Mutating a minibinder against PhoU

The target was the phosphate-specific transport system accessory protein PhoU from Cytophagaceae.

Target sequence: MNLLETELGELKSELIDMTHLVKEQMEKSITAFYTFDHDLAKEVMKNEKRVNGSELKIDSRCEHILALFNPVAIDLRFVVASLKMVSDLERIGDNAEGVCKFLLMSEKPFDPVLIEKMRFKEMTSIVLEMLNTLCESFETDNTKLARTVFSKDEILDEINSNANNVLAEYISGNQDREKVLQAVYLLSMIRKTERVGDYITNISEEIIFYVKAKVLKHKKNKE

Starting minibinder sequence: MSDADRAIEALVEIAEDSDDPAVVQAALATAEVIAKNQGDEDLVEELKETGEDLLKELEKRREER

Modelled complex:
Amino acid sequence: MNLLETELGELKSELIDMTHLVKEQMEKSITAFYTFDHDLAKEVMKNEKRVNGSELKIDSRCEHILALFNPVAIDLRFVVASLKMVSDLERIGDNAEGVCKFLLMSEKPFDPVLIEKMRFKEMTSIVLEMLNTLCESFETDNTKLARTVFSKDEILDEINSNANNVLAEYISGNQDREKVLQAVYLLSMIRKTERVGDYITNISEEIIFYVKAKVLKHKKNKE
Amino acid sequence: MSDADRAIEALVEIAEDSDDPAVVQAALATAEVIAKNQGDEDLVEELKETGEDLLKELEKRREER
């Protein structure tokens, strides 16, 4: 195993670790929401610094590899893909932090009727399943598994696209300003959760592309 | 003042008071839906313009800091 292969292995290991970290951040943000746990929300906010630190570490490794090893072909493609994936991973963490920010601004639990009408429980269940799938597919180079996130993301898109109509109907009655504000916060959380889905699909596309390129290089080497 | 008018007014106030573009966008998009359901197309356009102006102002304030 040469030095470049060692560096690329460390890069992949660091990306996998960061993927688990942002999954944990999103899991905790969702748990904090349903349990109305401000202390857990504050923990997520504090831990976002670890996500940012992971991004800087991975960026630095990518720069190190480019500067010292002059990678070409598939190895260069993986470094470029890693830079795209780390950016999207950081954005997942940022959105988990954003959910916690709105939760910390809320004095009372969100109305269970609104949560049900918005299909937020379904949405949060799907996005966590997508994150689990992302982690497994990346660890095992399983492109078939990686592709399953796209149809699930369509459900997140549907929920998000309809959310303004649901909110408009909900607040058109006798809702005081505090309840309207909470409802706007939930709508904002829905948009952030939909964005997490989008970032997951972007990362999955990079995994699929890298794994396919690796397979093609293996075929050429045998010929 | 109707319940719909009160809801639109509350949403506009929330947007104007916020430093968060996501809150501004969410509040004004919802106000637009309510105005559209009332058939008030002039108000829909006014709310769109208000949202664009508020988001532009928030972007300018971030750049100046």

All structures were computed, and the effects on binding are predictions that no experiment has tested.

The first design introduced L11Y in the binder's first helix, where leucine lay against the target's Ile171 and Val180. Predicted binding moved sharply downward from the starting baseline. The model could not place the variant reliably; tyrosine was perhaps too bulky or polar for this aliphatic patch.

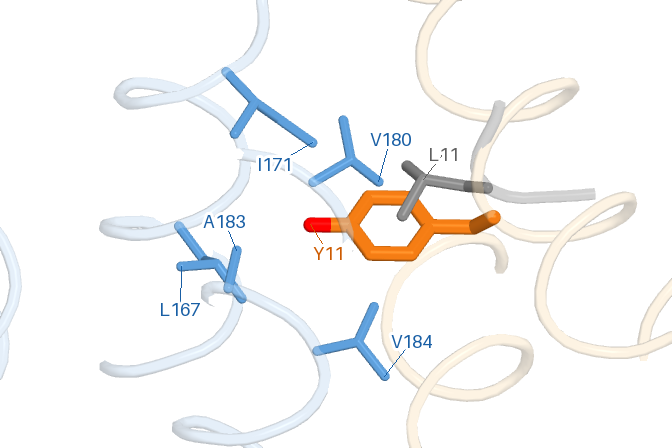
L11Y, with the old side chain in gray, the new one in orange, and target residues including Ile171 and Val180 in blue. Only one of the repeated predictions is pictured each time, with dashes for its possible hydrogen bonds; some don't hold up in repeat predictions, and the text doesn't count them.

D3Y replaced a first-helix aspartate that only grazed the target's Ser172. It made predicted binding weaker. No dependable pose emerged, and so faint an original contact did little to explain the loss.

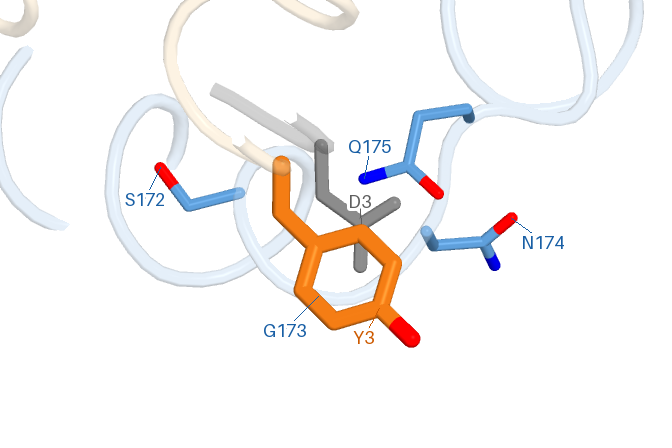
D3Y beside target residues Ser172, Gly173 and Gln175.

I14F changed a first-helix isoleucine that rested on the target's Val180 and Leu181. With this mutation, engagement was predicted to be severely impaired. The new contacts were uncertain, but since phenylalanine is also hydrophobic, size or shape was the likely difficulty.

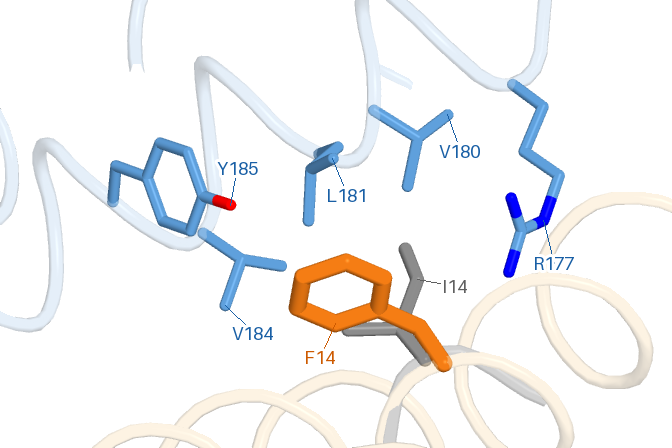
I14F laid onto the earlier pose, near target residues Val180 and Leu181.

L11R and E13I together altered the leucine against the target's Ile171 and Val180 and a glutamate salt-bridged to its Arg177. The pair greatly weakened the modeled interaction and left no reliable pose. A charge in a hydrophobic patch or the lost salt bridge could have been responsible.

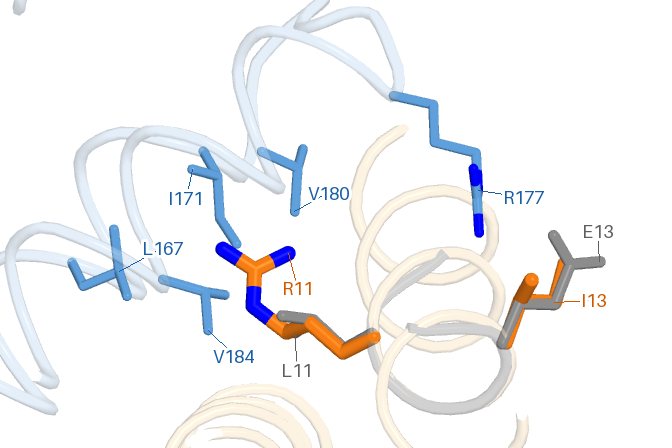
L11R and E13I laid onto the earlier pose, near target residues Ile171, Arg177 and Val180.

T30Y fell in the second helix, where threonine hydrogen-bonded to the target's Asn164 and touched Leu167 and Ala168. The binder ended up binding far worse in the prediction. Its placement was uncertain; a large ring probably could not fit where threonine had sat.

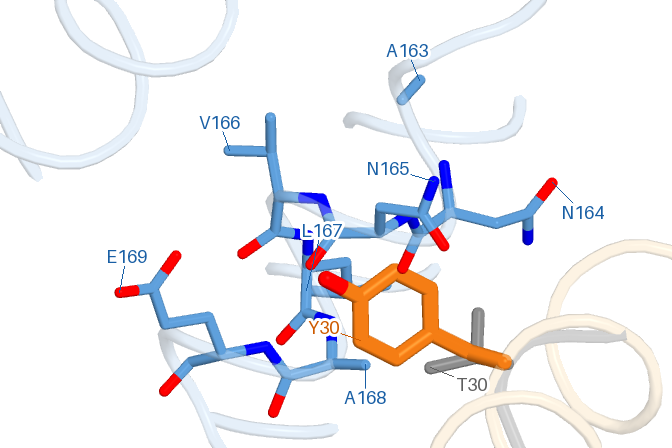
T30Y laid onto the earlier pose, near target residues Asn164, Leu167 and Ala168.

I14H returned to the isoleucine on the target's Val180 and Leu181. Computed binding moved steeply downward, with no trustworthy pose. Taken with phenylalanine, histidine suggested that this site suited a branched aliphatic side chain better than a flat ring.

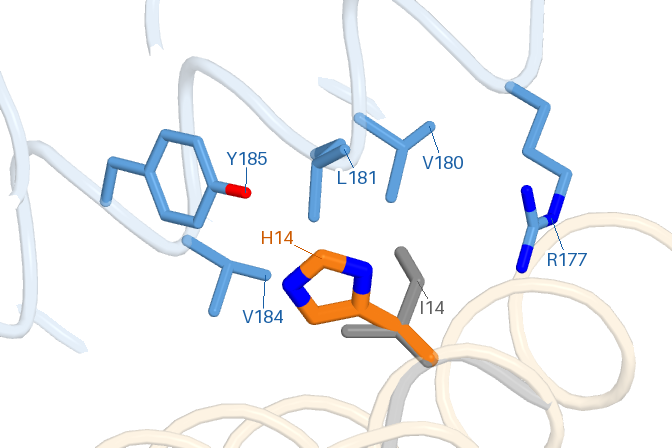
I14H laid onto the earlier pose, near target residues Val180 and Leu181.

A7L and T30V changed a first-helix alanine touching the target's Ile171 and the threonine bonded to its Asn164. Together they made predicted binding weaker. The new contacts could not be established, and either crowding by leucine or loss of the threonine hydroxyl might have mattered.

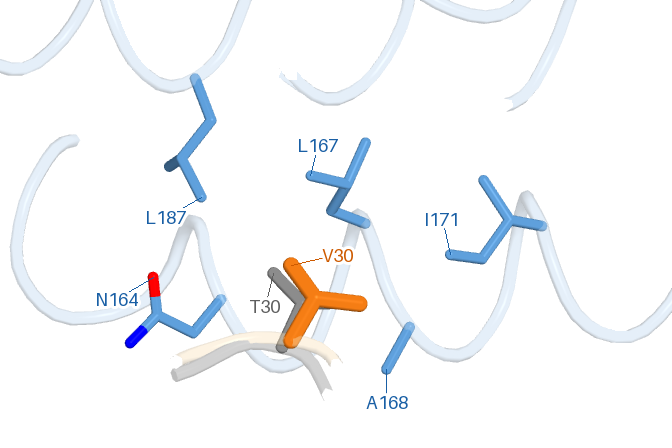
T30V beside target residues Asn164, Leu167 and Ala168.

I34Y replaced a second-helix isoleucine lying on the target's Ala168 and Ile171. Once the binder took on this mutation, its expected engagement was greatly impaired. The model settled on no clear pose; possibly the tyrosine hydroxyl was poorly accommodated on this nonpolar surface.

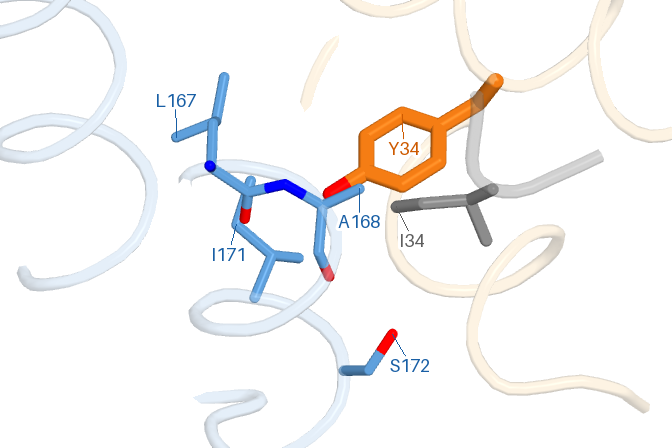
I34Y beside target residues Ala168, Ile171 and Ser172.

I34N put asparagine in place of that same isoleucine against the target's Ala168 and Ile171. It greatly weakened the predicted interaction. The pose was again uncertain, but a small polar amide would plausibly have sacrificed hydrophobic contact.

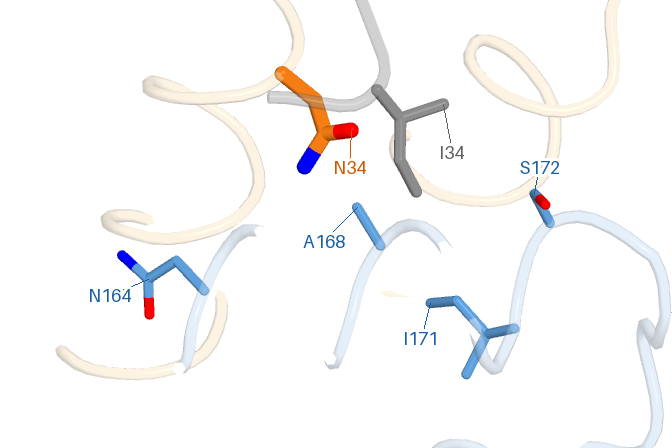
I34N beside target residues Asn164, Ala168 and Ile171.

L11V and T30V shortened the leucine on the target's Ile171 and Val180 and removed the hydroxyl of the threonine bonded to its Asn164. The binder ended up binding worse in the model, without a dependable pose. Shorter reach or a lost hydrogen bond could have explained this, but neither mutation was tested alone. The starting sequence was still the baseline.

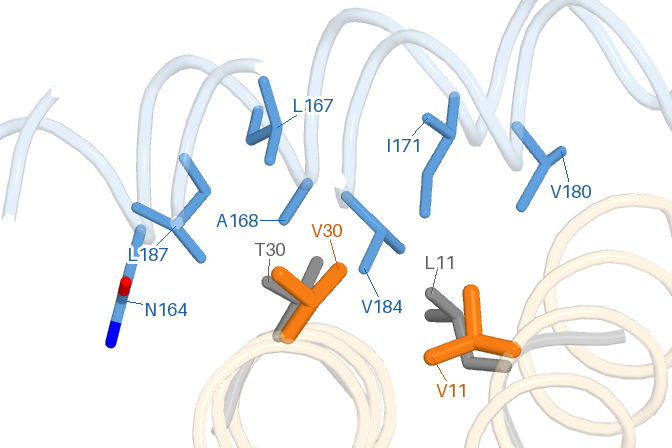
T30V and L11V with target residues Asn164, Ile171 and Val180.

A26N enlarged a second-helix alanine that touched the target's Leu187. Predicted binding moved sharply upward, and this design became the baseline. Asn26 kept the Leu187 contact and added a hydrogen bond to the target's Ser188. The gain probably came from reaching a polar partner without giving up existing packing.

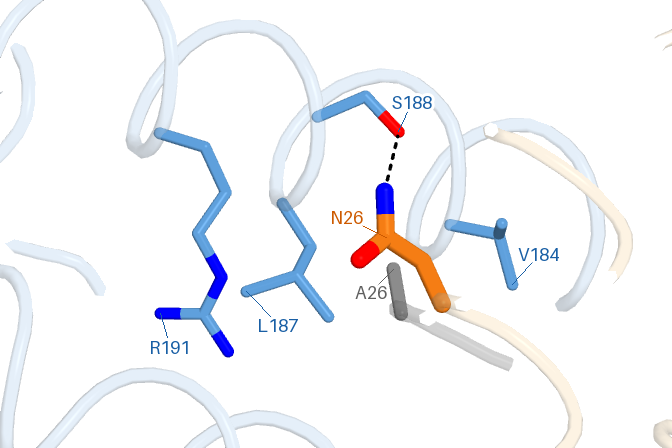
A26N beside target residues Leu187 and Ser188.

Q38E altered a second-helix glutamine that had no consistent contact with the target. It made predicted binding little different and was not kept. Glutamate likewise found no steady partner, which probably explained why its charge mattered so little.

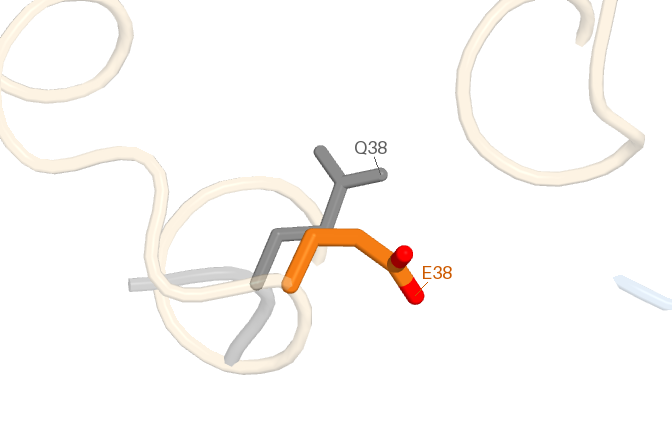
Q38E, with no target residue close enough to be drawn.

N26D placed a charge where the binder's asparagine met the target's Leu187 and Ser188. Engagement was predicted to be roughly preserved, and the baseline retained Asn26. Aspartate kept both contacts and added a salt bridge to the target's Arg191. The cost of stripping water from the charged groups may have offset their attraction.

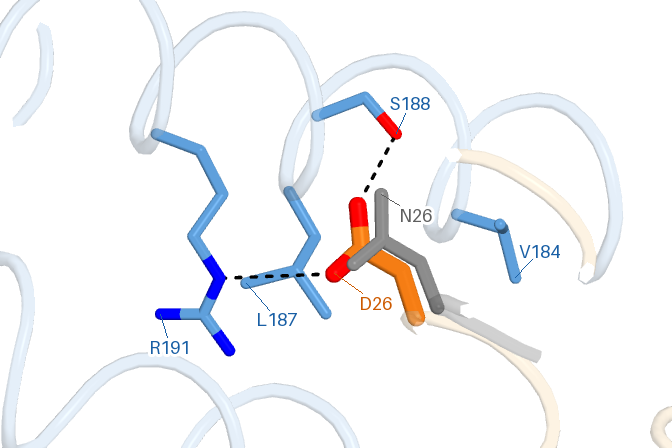
N26D beside target residues Leu187, Ser188 and Arg191.

R6L and E13K changed a first-helix arginine resting on the target's Gln175 and the glutamate that, in this baseline, only brushed its Arg177. The pair greatly weakened the computed interaction and was discarded. No reliable pose was found. Lysine might have been repelled by Arg177, although its effect could not be separated from the loss of the binder's Arg6.

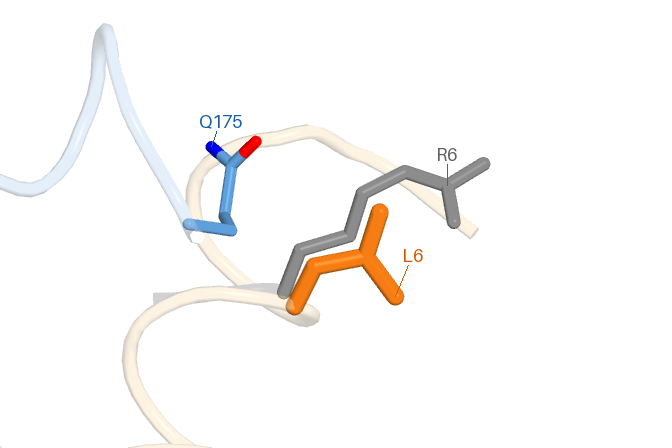
R6L beside target residue Gln175.

A7G and A22D replaced the alanine on the target's Ile171 and a second-helix alanine that skimmed its Phe102 and Ser188. The binder ended up binding better in the prediction, and both mutations entered the baseline. Asp22 formed a salt bridge with the target's Lys192, while Gly7 only grazed Ile171 and Gln175, and the binder's Val33 lost contact with the target's Asn165. The new charge pair was a plausible contributor, but neither mutation was isolated.

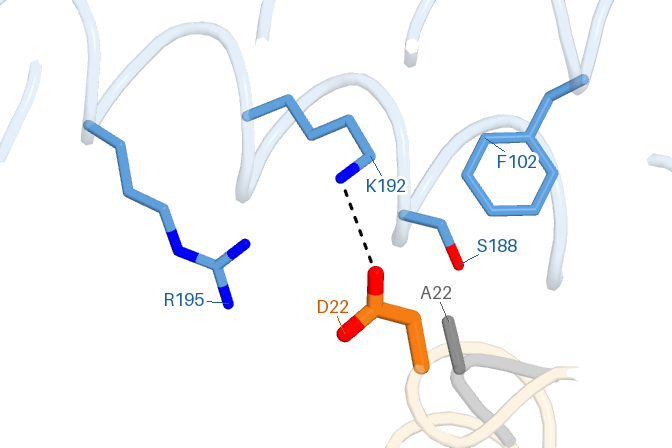
A22D beside target residues Phe102, Ser188 and Lys192.

E13Q and D17W replaced first-helix acids that were each now salt-bridged to the target's Arg177. Modeled binding moved neither clearly up nor down, so the baseline stood. Gln13 hydrogen-bonded to Arg177, and Trp17 lay against the target's Leu181. These contacts may have roughly repaid the lost salt bridges.

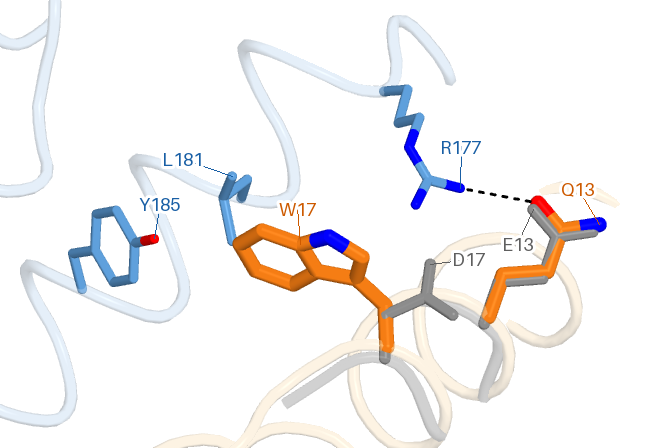
D17W and E13Q with target residues Arg177, Leu181 and Tyr185.

V23N changed a second-helix valine nestled against the target's Phe102 and Tyr185. It made predicted binding weaker and was dropped. Asparagine still touched both rings, and it also reached the target's Val184 and hydrogen-bonded to Ser188. Burying an amide among largely nonpolar neighbors probably cost more than that bond returned.

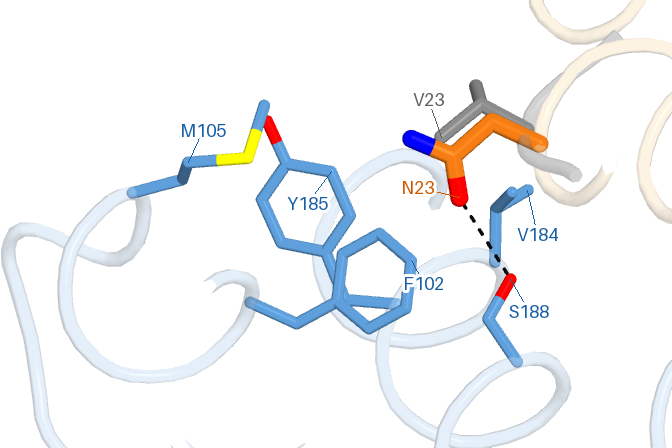
V23N beside target residues Phe102, Val184, Tyr185 and Ser188.

I34W substituted tryptophan for the isoleucine on the target's Ala168 and Ile171. With it, engagement was predicted to be enhanced, and the design became the baseline. Trp34 kept both contacts and extended to the target's Ser172. The binder's Asp3 now lay against Ser172 and hydrogen-bonded to it and to the backbone of Gly173. Meanwhile, binder residues Ala10, Val23 and Val33 lost contact with the target's Val180, Phe102 and Ala168, respectively. The broad, mostly nonpolar indole may have covered this surface better and shifted the binder's seating, though the contacts did not establish why tyrosine had fared so differently.

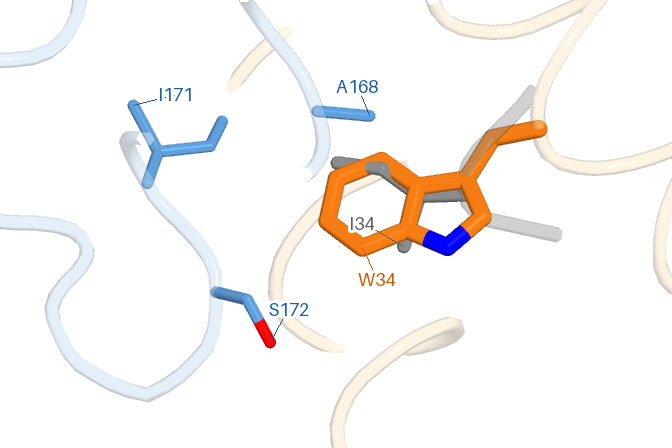
I34W beside target residues Ala168, Ile171 and Ser172.

The best design overall carried A7G, A22D, A26N and I34W. Its interface was modeled with confidence, and it was predicted to bind far better than the start.

Final sequence: MSDADRGIEALVEIAEDSDDPDVVQNALATAEVWAKNQGDEDLVEELKETGEDLLKELEKRREER

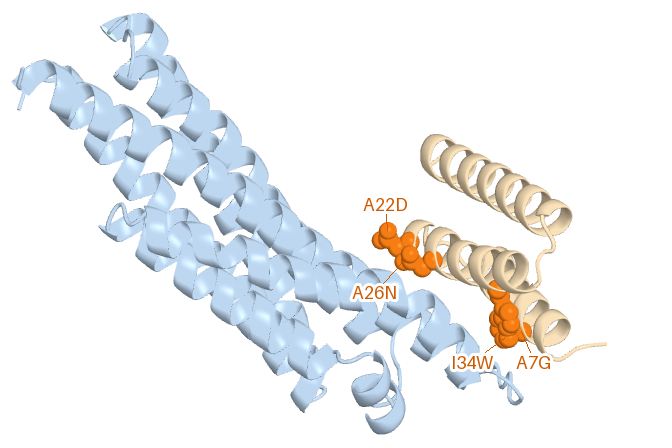
The final complex, with the target in pale blue, the binder in pale orange, and side chains that differ from the start as orange spheres.

The predictions favored a binder with closely fitted aliphatic side chains: Leu11 on the target's Ile171 and Val180, Ile14 on its Leu181, and Val23 on its Tyr185. At binder position 34 they preferred tryptophan, spanning the target's Ala168, Ile171 and Ser172. Small polar residues suited sites where they could both pack and hydrogen-bond, as Asn26 did at the target's Leu187 and Ser188 and Thr30 at its Leu167 and Asn164. The favored design also set acids against the target's bases, with Asp17 at Arg177, Asp20 at Lys101, and Asp22 at Lys101 and Lys192, while its Asp3 hydrogen-bonded around the target's Ser172.

The predictions disfavored the rings tried at binder positions 3, 11, 14 and 30, asparagine at 23 or 34, tyrosine at 34, and the paired mutations that put a positive charge at 11 or 13. An added hydrogen bond or salt bridge did not by itself ensure better predicted binding; its value appeared to depend on the surroundings and on what the old side chain had supplied.